The target is ribosome recycling factor, or possibly one domain of it.

Target sequence: MLSVPLNSFVHRVNDKQQVLNLVAEHGCQLKRIRRSRHWMLSGDEDQLRLLSDQLDSVSQQWIIKAINLALPKLTISLQQVLTEQPNLTVTQLVSLTDCSMEEARRAIDEHEGF

Starting binder sequence: SMRRFKERIFRIFKEILKYVSFETAYDIAVIIIQRELGVSKKEAEEILEEVIDENAYELSEYVEALEAAAQ

Modelled complex:
């Protein structure tokens, strides 16, 4: 569960309800912080990545940036593993790190340019 | 009526915000609600949260204008 502050959310988007609907559709939560005018977006890492892909209007770009800054950089961790054990297959990397097949393939593809 | 009371609280809250931080204005408005309605702090907080949510757009613009004027 990650928390992404969206300060001044209400007046920084053209359509507050559209964003609230998208957030809910992706299993995330966007609520005003009690005793504050600021808002907090929360959700799992995977949910936030999918939500980020669905935000595409000009008024929503700052939310995408805020999400991306809060997301951990998984590929750096996998690159460290591959640096130590460069001959790992996709399946071996998944088994060792418990990442997805897609994440492992992406990391190995990137490492091969080494 | 509760609607008219909440409208008055919002006007008072905006006036307080000219002089103090959002958090301080919140705490002051809670006290006003407690005294005028004779309710607990928790009940007063819930009423004020409703006032803030019901006026969220206008309130956000108002506070941003106050912050801009303070520079």
């Amino acid at each position: 569960m990650l928390s992404v502050p969206l300060n001044s959310f209400v007046h920084r988007v053209n359509d507050k309800q559209q964003v609230l609907n998208l957030v809910a559709e992706h299993g995330c939560q966007l609520k005003r912080i009690r005793r504050s005018r600021h808002w907090m977006l929360s959700g799992d890492e995977d949910q936030l990545r999918l939500l980020s892909d669905q935000l595409d209007s000009v008024s929503q770009q700052w939310i995408i940036k805020a999400i991306n800054l809060a997301l951990p950089k998984l590929t750096i961790s996998l690159q460290q593993v591959l640096t130590e054990q460069p001959n790992l297959t996709v399946t071996q990397l998944v088994s060792l790190t418990d990442c997805s097949m897609e994440e492992a393939r992406r990391a190995i593809d990137e490492h091969e340019g080494f | 009526s509760m609607r008219r009371f909440k409208e008055r609280i919002f006007r008072i809250f905006k006036e307080i915000l000219k002089y103090v931080s959002f958090e301080t204005a919140y705490d002051i408005a809670v006290i006003i609600i407690q005294r005028e309605l004779g309710v607990s702090k928790k009940e007063a907080e819930e009423i004020l949260e409703e006032v803030i949510d019901e006026n969220a757009y206008e309130l956000s613009e108002y506070v941003e204008a106050l912050e801009a004027a303070a520079q």

All structures and outcomes below are computed predictions, and none has been measured experimentally.

## Mutant 1

The swap p.Ala56Asp replaces an alanine in binder helix 3 that rests against target Val10. Predicted binding is improved, and this becomes the parent sequence. Asp56 keeps that contact and adds a salt bridge to target Lys16, which probably outweighs the hydrogen bond lost between binder Ser60 and target His11.

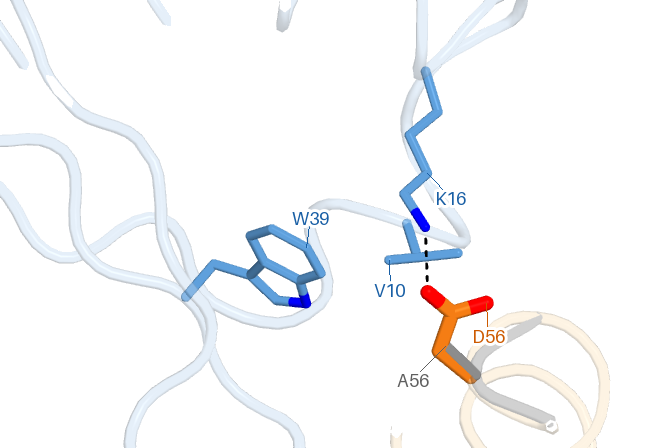
Binder swap p.Ala56Asp with target Val10, Lys16 and Trp39 (old side chain gray, new orange, target residues blue). Dashes in these pictures mark polar contacts in a single prediction; the text follows the consensus of the predictions, so the two can differ.

## Mutant 2

In helix 3, p.Tyr57Val and p.Val63Glu replace residues lying against target Val10 and Arg37, respectively. The mutant ranks worse. Val57 hardly reaches Val10, and although Glu63 pairs with Arg37, binder Glu64 loses its own bridge to that arginine. The added acid may merely displace an existing partner.

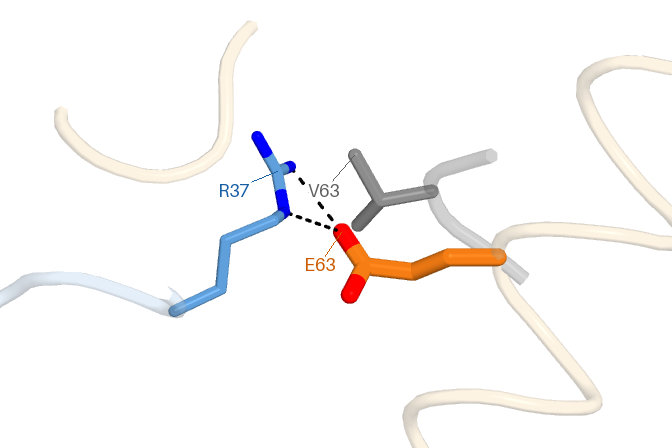
p.Val63Glu beside target Arg37.

## Mutant 3

p.Asp27Glu lengthens the helix 2 acid paired with target Arg35, while p.Glu67Asp shortens a helix 3 acid paired with target Arg37. Predicted binding is greatly reduced. No reliable binding arrangement emerges, so contacts cannot explain why, although conserving charge is evidently insufficient.

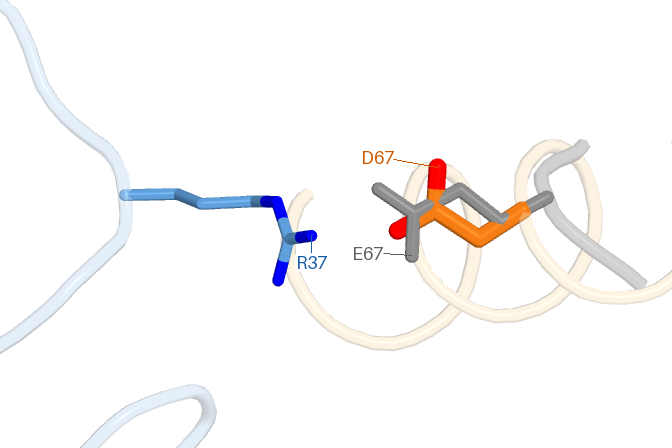
p.Glu67Asp overlaid on the parent sequence's pose, with target Arg37.

## Mutant 4

p.Asp27Leu removes the acid facing target Arg35, and p.Glu61Gln neutralizes a helix 3 residue touching target His11. This pair ranks far worse, and the binder cannot be placed with confidence. Leucine cannot form a salt bridge, a plausible but unisolated cause.

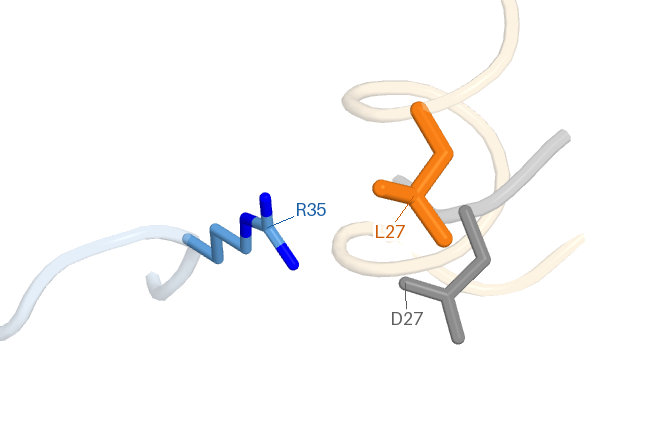
p.Asp27Leu beside target Arg35.

## Mutant 5

Helix 3 receives p.Ser60Asp and p.Val63Ala. The serine only grazes target Ser8 and His11, and the valine contacts target Arg37. The swaps are predicted to stabilize the complex, and both enter the parent sequence. Asp60 packs against target Ser8, Val10 and His11, hydrogen-bonds to His11 and its backbone, and bridges to Arg37, which Ala63 still touches. This network is the likely benefit, though neither swap is tested alone.

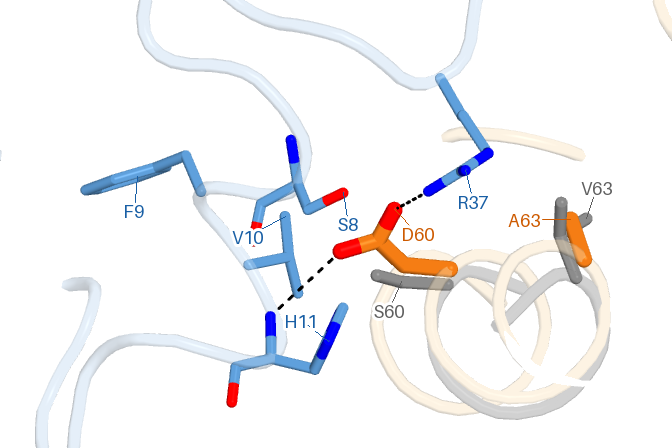
p.Ser60Asp and p.Val63Ala with target Ser8, Phe9, Val10, His11 and Arg37.

## Mutant 6

p.Asp60Gly deletes the side chain linking target His11 and Arg37, and p.Glu61Gln alters a residue now marginally touching His11. Predicted binding is reduced. Gln61 gains packing and a backbone hydrogen bond with His11, but Gly60 makes only faint contacts. The lost aspartate network probably dominates, and glycine also tends to weaken helices.

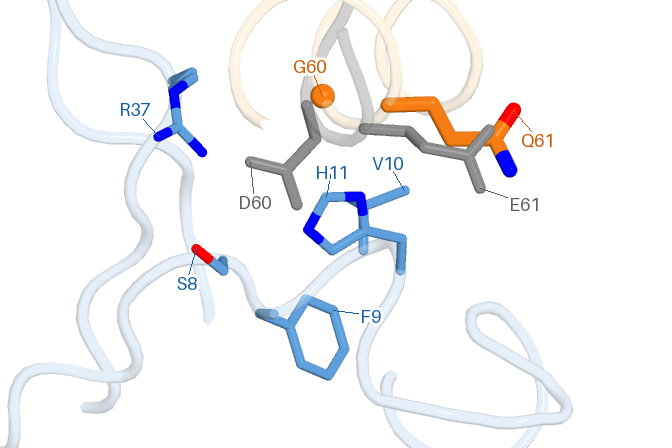
p.Asp60Gly and p.Glu61Gln with target Ser8, Phe9, Val10, His11 and Arg37.

## Mutant 7

p.Glu46Arg reverses the helix 3 charge paired with target Arg34, and p.Asp56Trp replaces the partner of target Val10 and Lys16. The result ranks far worse. Arg46 finds no stable contact. Trp56 touches target Val10, Arg32, Arg37 and Trp39, but the Lys16 bridge disappears and binder Asp60 loses several contacts, suggesting that bulk here disturbs neighboring interactions.

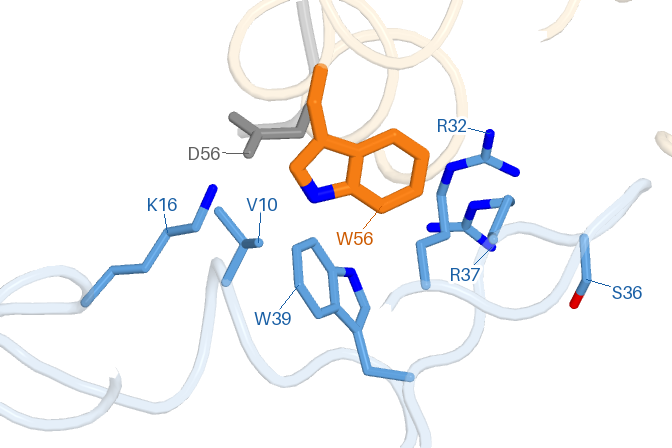
p.Asp56Trp with target Val10, Lys16, Arg32, Ser36, Arg37 and Trp39.

## Mutant 8

p.Asp27Glu, opposite target Arg35, accompanies p.Glu49Asp in helix 3. Glu49 bridges and hydrogen-bonds to target Arg32, lies against Arg34 and bonds to the Arg35 backbone. Together the swaps are predicted to destabilize the complex. Glu27 retains its bridge, but Asp49 keeps only the Arg32 bridge, perhaps for lack of reach. Binder Lys41 also comes close to the like-charged Arg35.

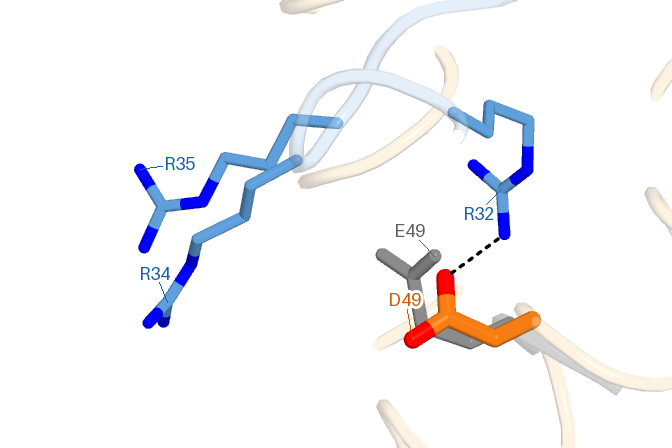
p.Glu49Asp with target Arg32, Arg34 and Arg35.

## Mutant 9

p.Tyr26Glu (helix 2) and p.Ile52Glu (helix 3) put acids in place of side chains packed against target Arg35 and Arg32, respectively. Predicted binding is sharply reduced, with no dependable pose to inspect. Arginine has a hydrocarbon stem and a flat head, so these sites may need packing surface more than extra charge.

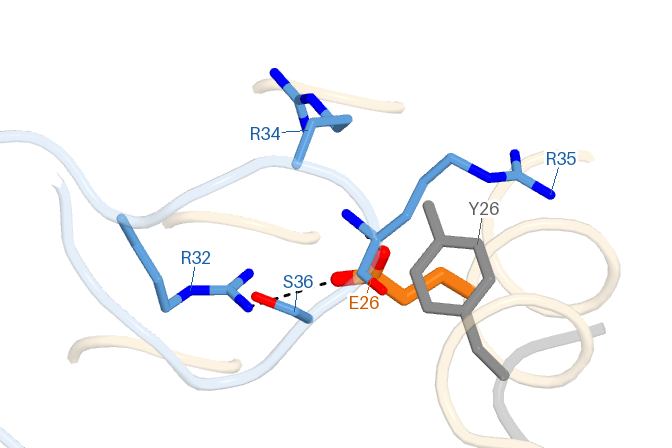
p.Tyr26Glu with target Arg32, Arg34, Arg35 and Ser36.

## Mutant 10

p.Ala63Met enlarges a residue touching target Arg37. In the same helix, p.Glu64Lys reverses an acid that hydrogen-bonds to target Ser8, touches His11 and bridges to Arg37. The mutant ranks worse. Met63 still meets Arg37, whereas Lys64 only skims Ser8 and His11, and binder Asp60 loses its bond to the His11 backbone. A positive charge probably suits this basic patch poorly.

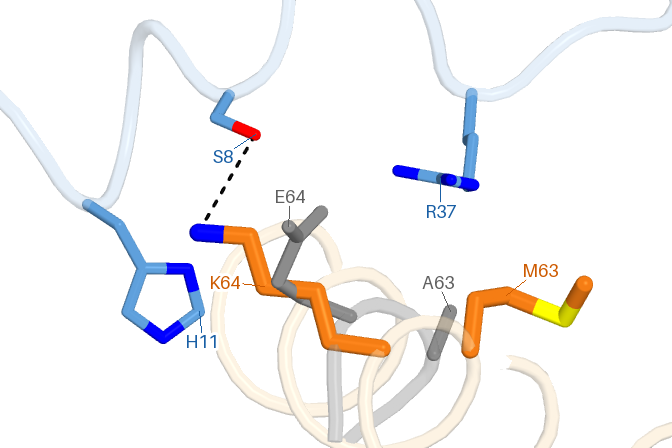
p.Glu64Lys and p.Ala63Met with target Ser8, His11 and Arg37.

## Mutant 11

p.Glu49Asp shortens the acid spanning target Arg32, Arg34 and Arg35, and p.Ala63Leu adds bulk beside target Arg37. A large reduction in binding is predicted. Asp49 bridges to both Arg32 and Arg34 but loses the hydrogen bonds involving backbone, while Leu63 still touches Arg37. Those bonds may position the target loop better than charge pairs do, though leucine could share the responsibility.

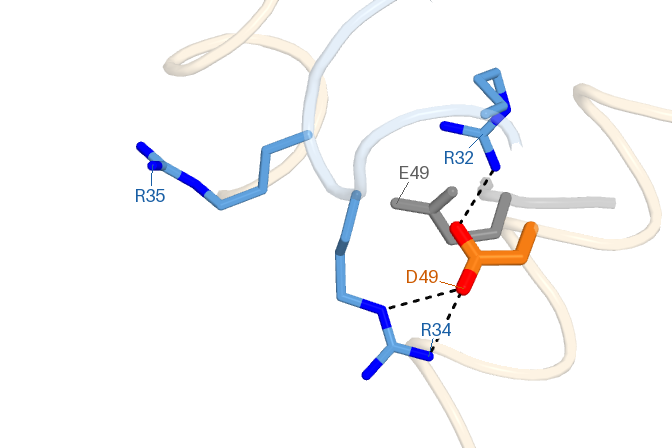
p.Glu49Asp with target Arg32, Arg34 and Arg35.

## Mutant 12

p.Asp27Arg reverses the charge facing target Arg35, and p.Asp60Gly removes the side chain serving target Ser8, Val10, His11 and Arg37. The combination ranks far worse. Arg27 holds no lasting contact, and Gly60 merely brushes Arg37. Losing acids from both helices probably loosens two parts of the interface at once.

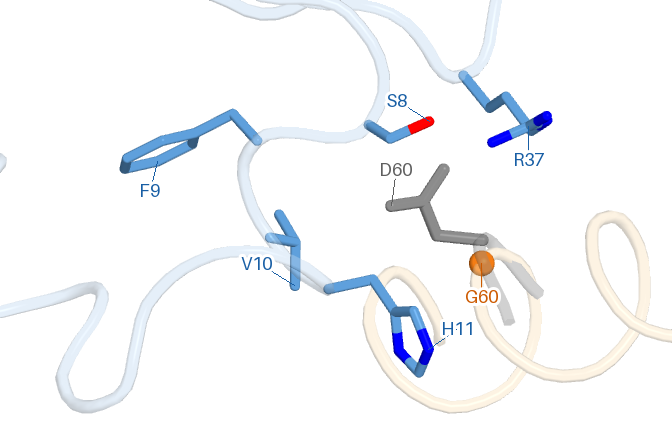
p.Asp60Gly with target Ser8, Phe9, Val10, His11 and Arg37.

## Mutant 13

The single swap p.Glu46Ser removes a salt bridge to target Arg34. Predicted binding is essentially unchanged, and the parent sequence is retained. Ser46 makes no persistent contact, so the bridge appears to contribute little. This hints that tryptophan mattered more in mutant 7, although arginine at binder position 46 could carry its own penalty.

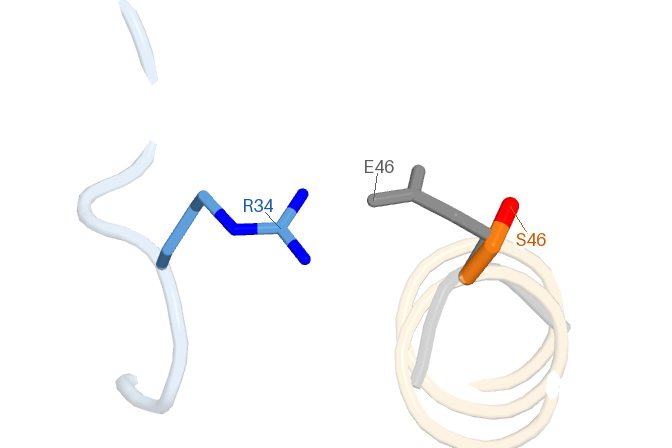
p.Glu46Ser beside target Arg34.

## Mutant 14

p.Glu61Leu replaces an acid that scarcely meets target His11, and p.Glu64Asp shortens the one contacting target Ser8, His11 and Arg37. The mutant ranks better and becomes the parent sequence. Leu61 packs against His11, Asp64 preserves the glutamate's interactions, and binder Asp60 gains a backbone hydrogen bond with Arg37. Nonpolar cover for the histidine ring and a less flexible acid could both help.

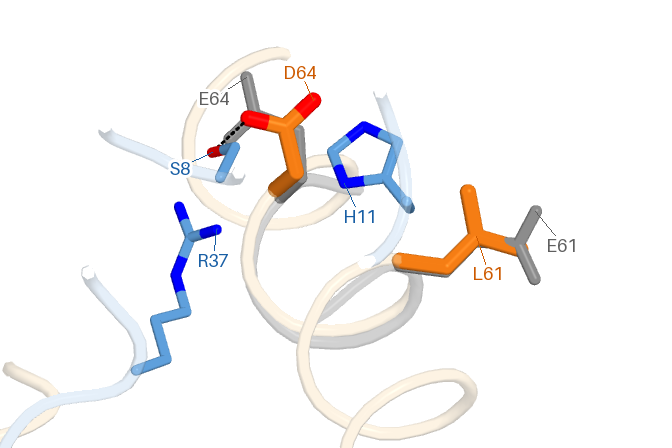
p.Glu64Asp and p.Glu61Leu with target Ser8, His11 and Arg37.

## Mutant 15

p.Tyr26Glu and p.Asp27Glu change adjacent helix 2 residues, which respectively pack against and bridge to target Arg35. They are predicted to destabilize the complex greatly. Both contacts survive, and Glu26 adds a bridge to target Arg32. However, binder Glu49 loses its Arg32 hydrogen bond and its packing on target Arg34, and binder Lys41 approaches Arg35. The new charge pair apparently fails to offset this rearrangement.

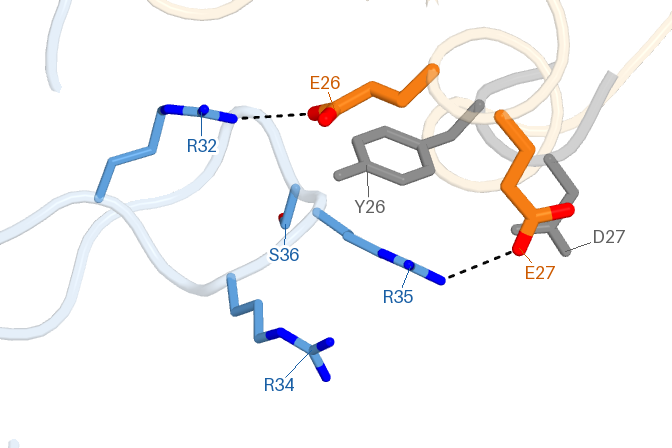
p.Tyr26Glu and p.Asp27Glu with target Arg32, Arg34, Arg35 and Ser36.

## Mutant 16

p.Asp56Arg alone reverses the charge that pairs with target Lys16 beside Val10. Predicted binding is much reduced. Arg56 leaves both residues for target Trp39, while binder Tyr57 and Asp60 lose packing and a hydrogen bond, respectively, with target His11. Its length and positive charge both seem ill suited to this site.

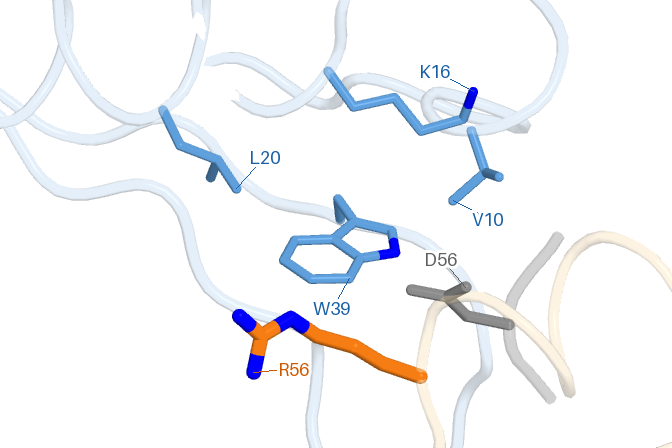
p.Asp56Arg with target Val10, Lys16, Leu20 and Trp39.

## Final design and target preferences

The best design is mutant 14, carrying p.Ala56Asp, p.Ser60Asp, p.Glu61Leu, p.Val63Ala and p.Glu64Asp. It ranks far better than the starting binder, and its interface is predicted with confidence.

Final binder sequence: SMRRFKERIFRIFKEILKYVSFETAYDIAVIIIQRELGVSKKEAEEILEEVIDENDYELDLYADALEAAAQ

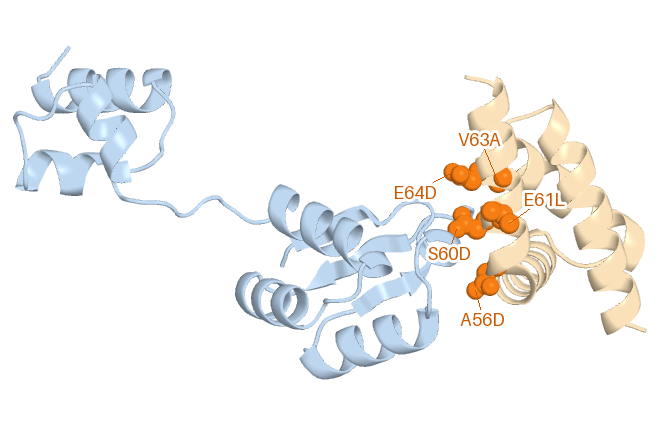
The final complex, with the target pale blue, the binder pale orange and side chains differing from the start as orange spheres.

Against this basic surface, the predictions favor precisely placed acids. In binder helix 3, Asp56 pairs with target Lys16, and Asp60 and Asp64 engage target Ser8, His11 and Arg37. Binder Glu49 spans target Arg32 to Arg35, apparently needing its full length, while binder Asp27 pairs with Arg35. Binder Asp53 and Glu67 add bridges to Arg32 and Arg37, whereas Glu46 appears dispensable.

The favored packing uses binder Phe22 and Tyr26 against target Arg35, Ile52 against Arg32, Tyr57 and Leu61 around Val10 and His11, and a small Ala63 beside Arg37. Phe22 and Asp53 are never varied, and most other preferences rest on paired swaps.

The predictions argue against positive charge at binder positions 27, 56 and 64, bulk at 56 and 63, glycine at 60, and lengthening Asp27 or shortening Glu49. They also disfavor trading the packing residues at 26 and 52 for acids, even though these face arginines.